# Nanobody mutations against ribonuclease P protein

The target is the ribonuclease P protein component from Acidobacteriota.

Target sequence: MPKSISLRKSQEFRTVYEKGKRLDGHFITVFVSPNHLDCHRLGITASRKVSLRAVDRNRLKRLIRETFRLSEIVVSSTEKRYDWVINVKRSLLKVKLADSLKDFQRLISCLAIEEESKTYQAGQEKP

Starting nanobody (both chains are numbered sequentially): QVQLVESGGGLVQAGGSLRLSCVVSGSISSDYESGWYRQAPGKQRELVAAILIGGFIYYVDSVKGRFTISKDNAKKTVYLQMNSLKPEDTADYFCNLLEIGDTVRTVWGQGTQVTVSS

Predicted starting complex, target first:
Amino acid sequence: MPKSISLRKSQEFRTVYEKGKRLDGHFITVFVSPNHLDCHRLGITASRKVSLRAVDRNRLKRLIRETFRLSEIVVSSTEKRYDWVINVKRSLLKVKLADSLKDFQRLISCLAIEEESKTYQAGQEKP
Amino acid sequence: QVQLVESGGGLVQAGGSLRLSCVVSGSISSDYESGWYRQAPGKQRELVAAILIGGFIYYVDSVKGRFTISKDNAKKTVYLQMNSLKPEDTADYFCNLLEIGDTVRTVWGQGTQVTVSS
């Protein structure tokens, strides 16, 4: 069961965008900023530049929430707890959950490797 | 209808080794993640090791350096090599598969017991 809480306030999103590390994937861009909480928090942006149709944007947000939930193992492997902001790209419109998961997990593996230069990984490799 | 069958458990002295196998039967037409969980009596089931859809490999801290998860796609088998076993590793070990297709489906094996004597 994921132990994450949604980011809701514009100021929370802005803080992550301004201070966070940017990880750029094929279908998403992930911004992460350490927080001082006992849990990870998630915010998702699906702008009108991705699609003018609300049904599309809502489907993409659901896809990203599921991606994050199913990646709990990778997310929980970080030493710190983070605020995550995920911006969807137009390319996400044409793909399914497995593609989203592969993209997200590849990006988070990069983050874990950077933290491993300090604490996290023995023998971990990218696919 | 995917089924998982674990084997390789048993009684072993501390410091010993065991190799668990999880044979995946049935038709798998989707990407999947696989893992090993364990549950000691009176404790919650915990994730021990996993191979995620993106290739990331996870180990719980207590087994890092001692356990190795791997898979053989040709044999449709997921392995857990357990070295330097400790009494604290005594538990039922369960194979898990998360099949990711049009819907997400979780499949569990029936488990295999590992008992490590001092």

All structures and binding effects here are computed, and none has been measured.

## Trial 1: F to T at position 56

This CDR2 mutation weakens predicted binding relative to the parent, the best design so far. Binder F56 rests against target V74, whereas the variant cannot be placed reliably. Threonine may be too small to cover that nonpolar patch in the starting pose.

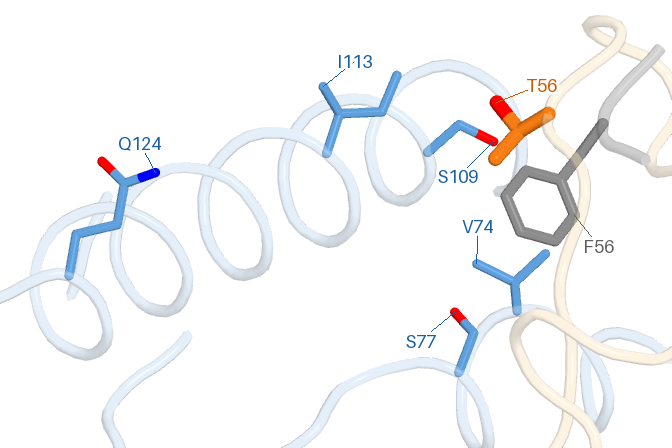
F to T at position 56 near target V74 and S109, with the old side chain gray, the new one orange and target residues blue. Throughout, dashed lines are the polar contacts of just the one model drawn; the discussion ignores those that don't recur across predictions.

## Trial 2: L to I at position 52, G to D at 54, F to T at 56, T to E at 106

The combination is inferior by the score. In the parent, binder L52 contacts target V74 and Q105, the G54 backbone hydrogen-bonds to Q105, and binder T106 has no steady partner. The variant's pose is uncertain, and the substitution at 56, already harmful alone, could account for the loss.

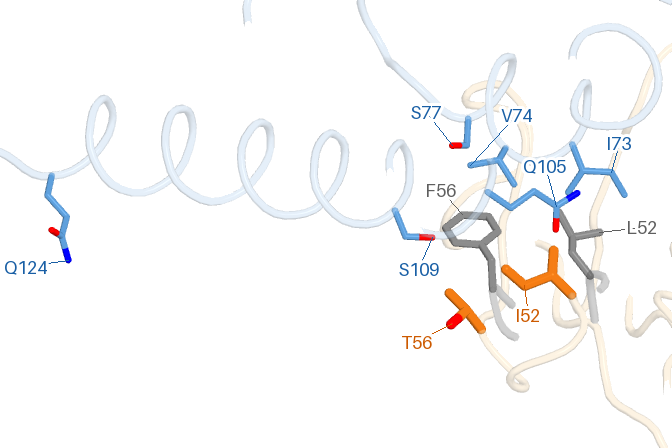
L to I at 52 and F to T at 56, near target V74 and Q105.

## Trial 3: D to T at position 31, E to W at 33, G to D at 54, D to G at 102

By the model, this variant is less likely to bind. It removes the salt bridges from binder D31 and D102 to target K102 and K96, along with the acid at 33 that hydrogen-bonds to target Q105. No dependable pose emerges. Losing these polar pairings is a plausible cause, though their effects cannot be separated.

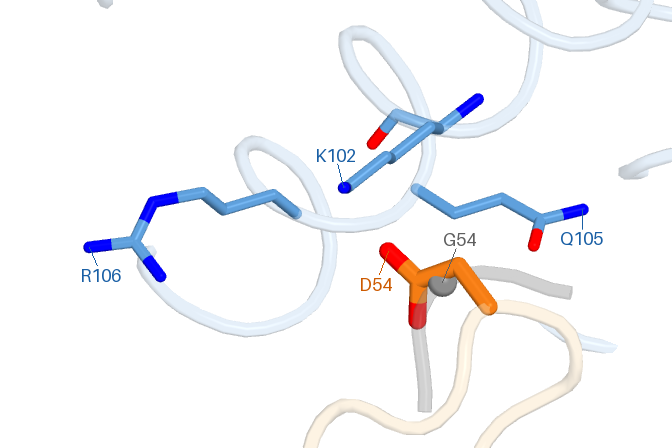
G to D at 54, near target K102, Q105 and R106.

## Trial 4: D to K at position 31, I to Y at 53, I to V at 57, Y to S at 58

The modelled interface deteriorates sharply, leaving no reliable pose. Lysine at 31 would face the like charge of target K102. The parent's I53 lies against target A98, L101 and K102, and Y58 against target I73, so nonpolar packing may also suffer. Binder I57 makes no steady contact.

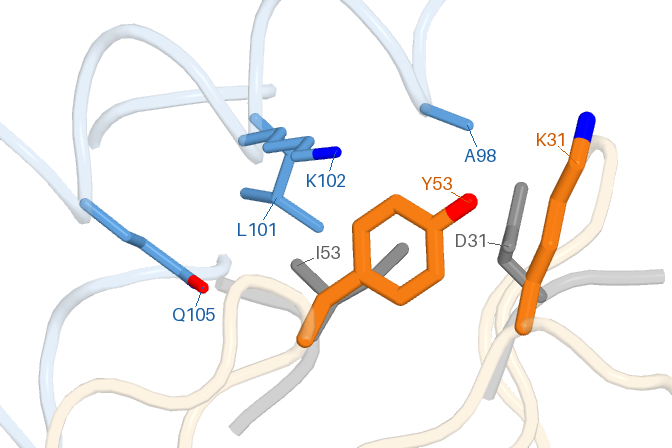
I to Y at 53 and D to K at 31, near target A98, L101 and K102.

## Trial 5: F to E at position 56

Glutamate here is predicted to be harmful. The ring that covers target V74 gives way to a charged group, and the pose becomes uncertain. As with threonine, lost nonpolar contact is a likely reason. The starting design remains the parent.

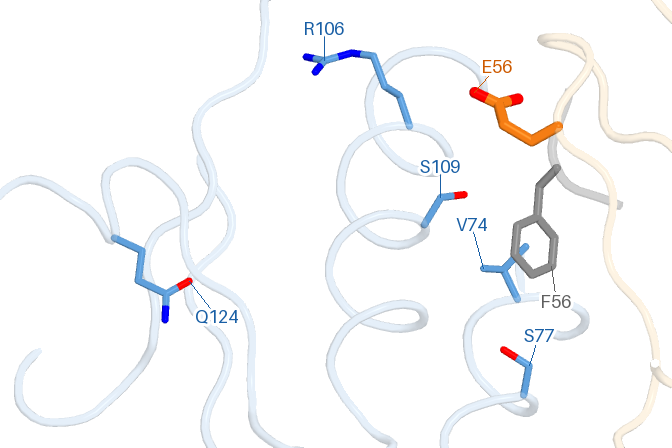
F to E at 56, near target V74, R106 and S109.

## Trial 6: E to D at position 33, I to F at 53, Y to L at 58, G to S at 101

The modelled interface improves, and all four mutations are carried forward. The pose shifts. Binder D33 keeps the hydrogen bond to target Q105, while F53 retains only target K102 of the isoleucine's partners. Position 58 moves from target I73 to V74, and binder S101 grazes target A98.

Elsewhere, binder Y37 gains target I73 and F56 reaches target A112, while binder I100 leaves target L97. The gain may reflect this reseating as a whole, and no single mutation can be credited.

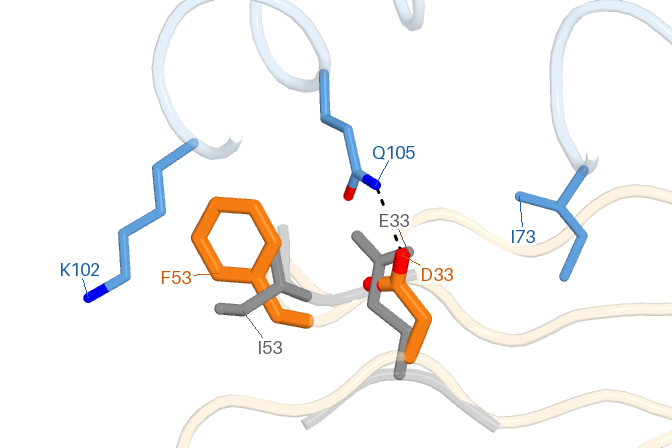
I to F at 53 and E to D at 33 near target I73, K102 and Q105, with the old binder laid onto the new pose.

## Trial 7: D to T at position 33, L to I at 52, I to L at 100, S to G at 101

This set is predicted to be harmless but brings no clear gain, so the parent stays. Binder T33 still hydrogen-bonds to target Q105, suggesting that this bond needs no charge. Binder I52 adds Q105 to its contact with target V74, and L100 keeps target L101 and K102 but loses A98. Binder G101, like serine, only brushes A98.

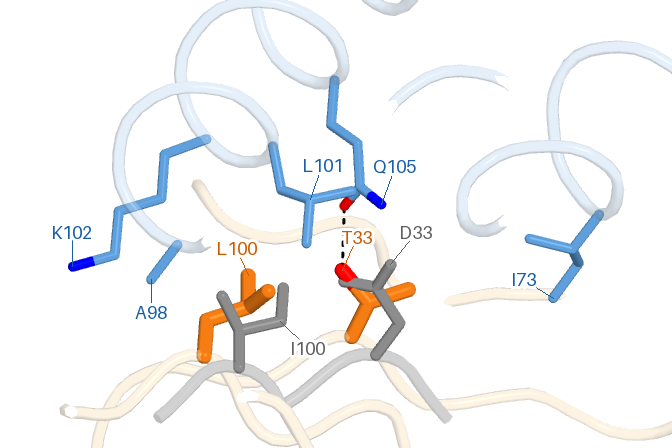
I to L at 100 and D to T at 33, near target L101, K102 and Q105.

## Trial 8: D to W at position 31

Predicted binding is much weaker after this CDR1 mutation. Binder D31 lies against target K102 and forms a salt bridge with it, while the tryptophan variant has no trustworthy pose. The lost charge pair, the added bulk or both may be responsible.

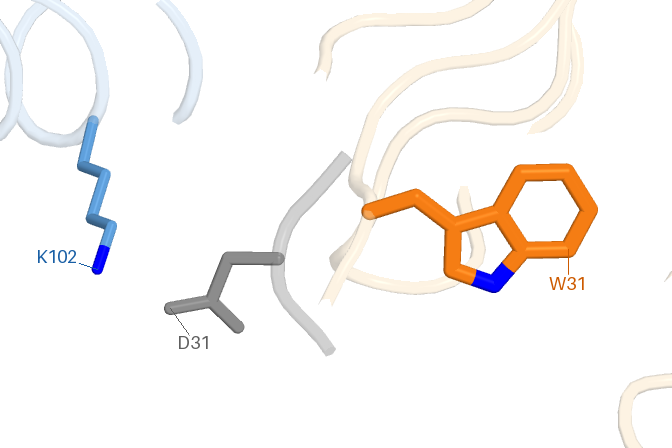
D to W at 31 beside target K102, with the variant laid onto the earlier pose.

## Trial 9: F to H at position 53, F to D at 56, L to W at 58, Y to N at 59

These CDR2 mutations leave the nanobody far less likely to bind, by the model. In the parent, F53 meets target K102, F56 covers target S109, A112 and I113, L58 meets target V74, and Y59 skims target S77. The variant cannot be placed with confidence. Added polarity and crowding at 58 are both possible causes.

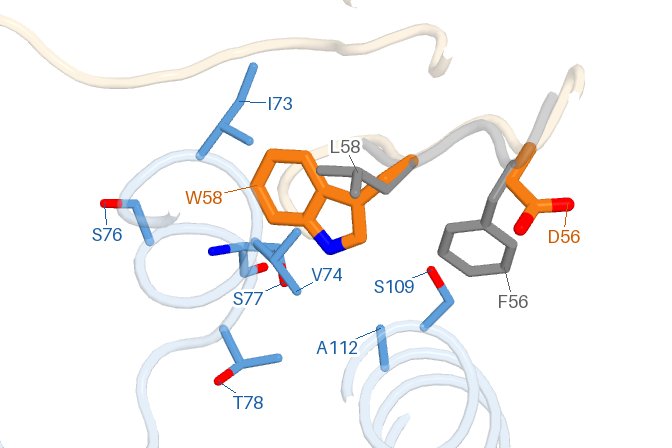
L to W at 58 and F to D at 56 near target V74, S109 and A112, with the variant laid onto the earlier pose.

## Trial 10: I to Q at position 100

This CDR3 variant is markedly inferior by the score. Binder I100 sits against target A98, L101 and K102, and with glutamine the pose is unresolved. A polar amide probably suits this largely hydrocarbon surface poorly.

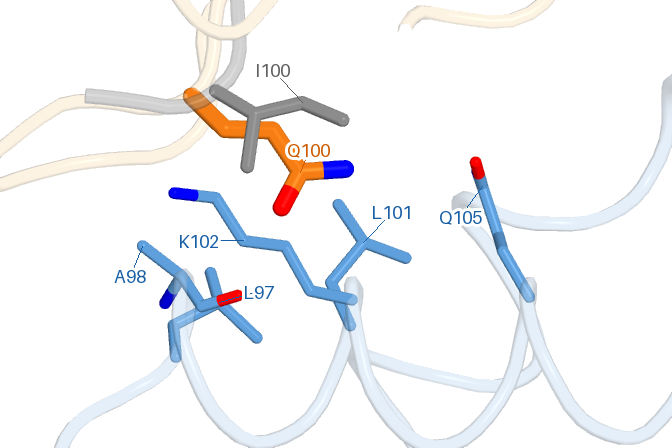
I to Q at 100 near target A98, L101 and K102, with the variant laid onto the earlier pose.

## Trial 11: S to N at position 34, F to Y at 53, L to I at 98, I to V at 100

Together these mutations are predicted to be very harmful. Binder S34 has no steady partner, but F53 contacts target K102, L98 contacts target L70 and L101, and I100 adjoins it on L101. With no reliable pose for the variant, disturbed CDR3 packing is only a conjecture.

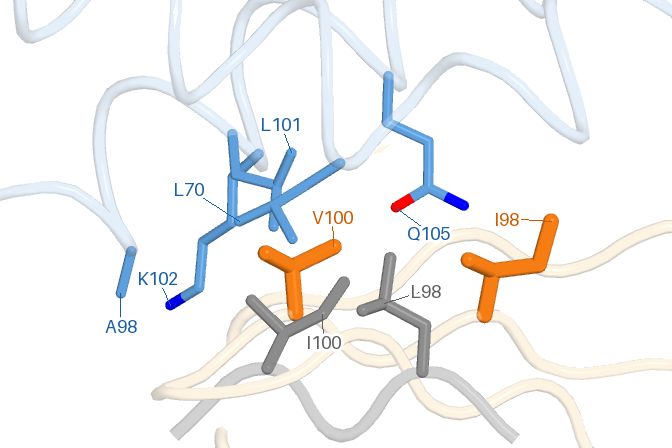
I to V at 100 and L to I at 98, near target L70, A98 and L101.

## Trial 12: I to V at position 100

Valine alone makes predicted binding much weaker, enough perhaps to explain the previous trial. Binder V100 still touches target A98, L101 and K102, while target L70 passes from binder L98 to V104. These contacts do not explain so large a loss, though the shorter side chain may fill the site less well.

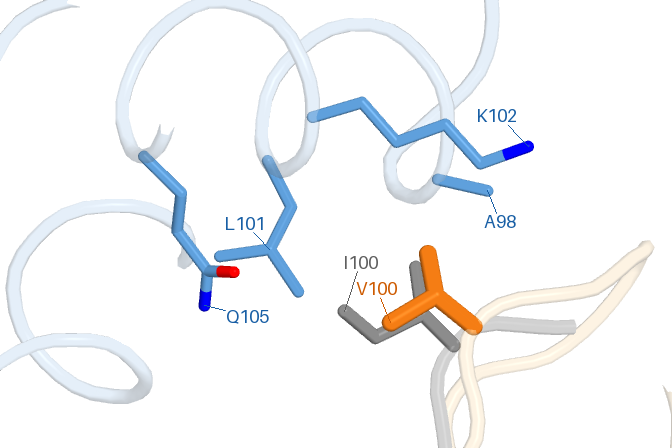
I to V at 100, near target A98, L101 and K102.

## Trial 13: D to S at position 31, G to P at 35, I to M at 100, V to K at 104

The modelled interface deteriorates greatly, and the nanobody adopts a different pose. Binder S31 loses target K102, and position 35 remains out of contact. Binder M100 moves to target V74 and A112, while K104 abandons target L97 and A98 to hydrogen-bond with the target S77 backbone. The new contacts apparently cannot replace the salt bridge and original CDR3 packing.

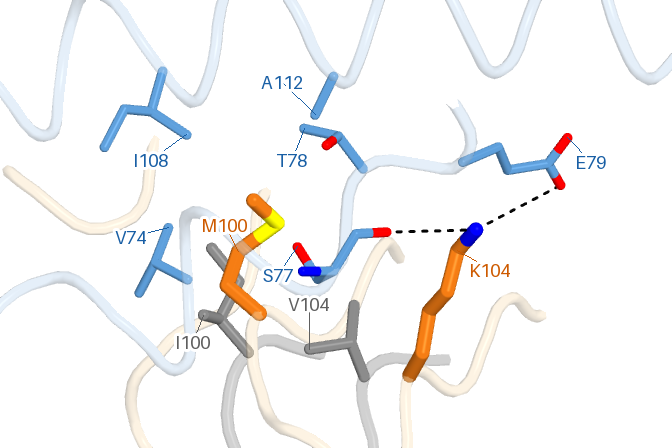
I to M at 100 and V to K at 104 near target V74, S77 and A112, with the old binder laid onto the new pose.

## Trial 14: G to D at position 54, F to T at 56, I to L at 100, T to Q at 106

This variant is superior by the score and replaces the trial 6 design as parent. Binder D54 and Q106 make no steady contact, T56 only grazes target S109, and L100 holds target L101 and K102. Binder L58, D61 and V104 gain target S77, E79 and L101, respectively.

Threonine at 56, harmful in the starting design, may be acceptable now that binder L58 covers target V74. Which mutation supplies the gain is unresolved.

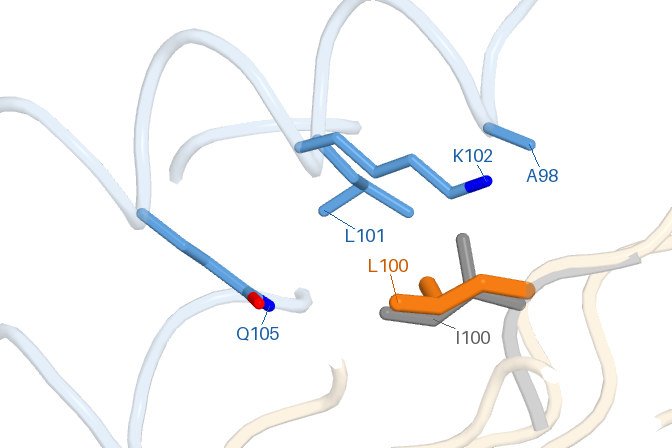
I to L at 100, near target A98, L101 and K102.

## Trial 15: L to I at position 52

Predicted binding is stronger, and this CDR2 mutation is kept. Both side chains rest on target V74, so the contacts do not explain the gain. Isoleucine's branching nearer the backbone may give a closer fit or a steadier strand.

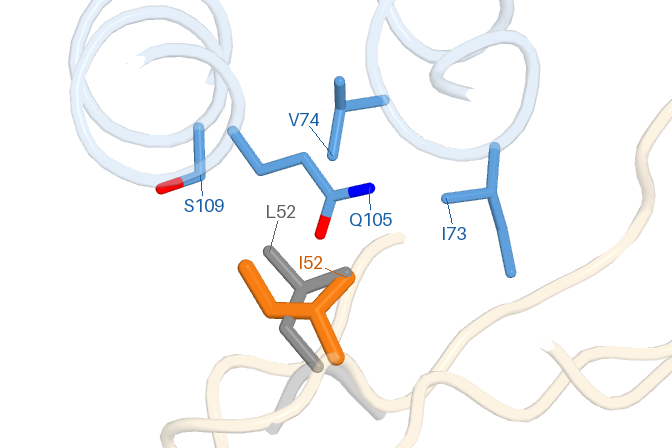
L to I at 52, near target I73, V74 and Q105.

## Trial 16: Y to W at position 59

Predicted binding is essentially unchanged, and the parent is retained. Binder Y59 skims target S77, and tryptophan adds only a glancing contact with target E116. The larger ring seems too peripheral to matter.

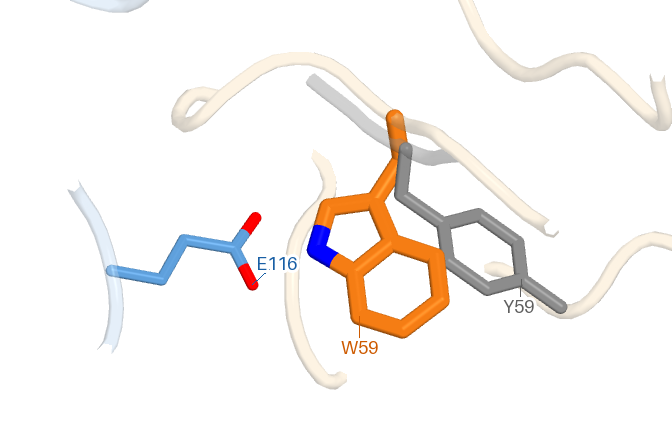
Y to W at 59, near target E116.

## The resulting design

The best design combines the mutations of trials 6, 14 and 15. It is far superior to the start by the score, and its interface is modelled with confidence.

Final sequence: QVQLVESGGGLVQAGGSLRLSCVVSGSISSDYDSGWYRQAPGKQRELVAAIIFDGTILYVDSVKGRFTISKDNAKKTVYLQMNSLKPEDTADYFCNLLELSDTVRQVWGQGTQVTVSS

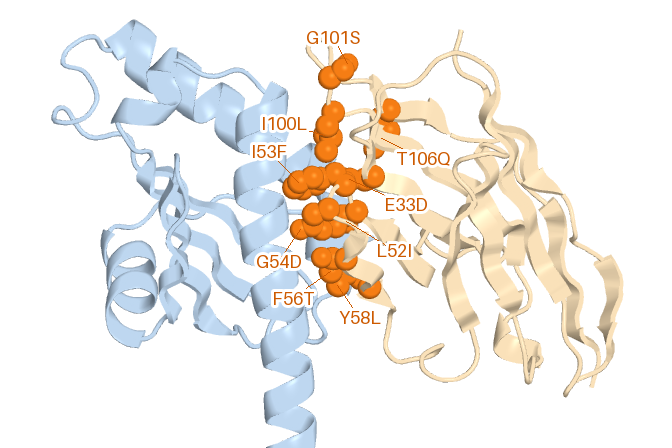
The final complex, with the target pale blue, the binder pale orange and side chains that differ from the start as orange spheres.

## What the target wants

The predictions favor nonpolar cover over two helical patches. Binder L47, A50, I52 and L58 cover target I73, V74 and S77, with isoleucine preferred to leucine at 52. Binder L98, L100 and V104 cover target L70, L97, A98, L101 and K102. Position 100 is especially sensitive, accepting leucine or isoleucine but not valine or glutamine.

Around this core, the model favors aspartate at binder position 31 to pair with target K102, and a hydrogen-bonding side chain at 33 for target Q105. Binder F53 lies against target K102 and R106. The framework adds a salt bridge from binder K64 to target E116, and hydrogen bonds from Q44 and R45 to the target M1 backbone.

The predictions argue against replacing binder D31, shortening position 100 or making it polar, and placing an acid at 56. Giving up the ring at 56 appears costly while it covers target V74, but tolerable once another side chain has taken over that patch.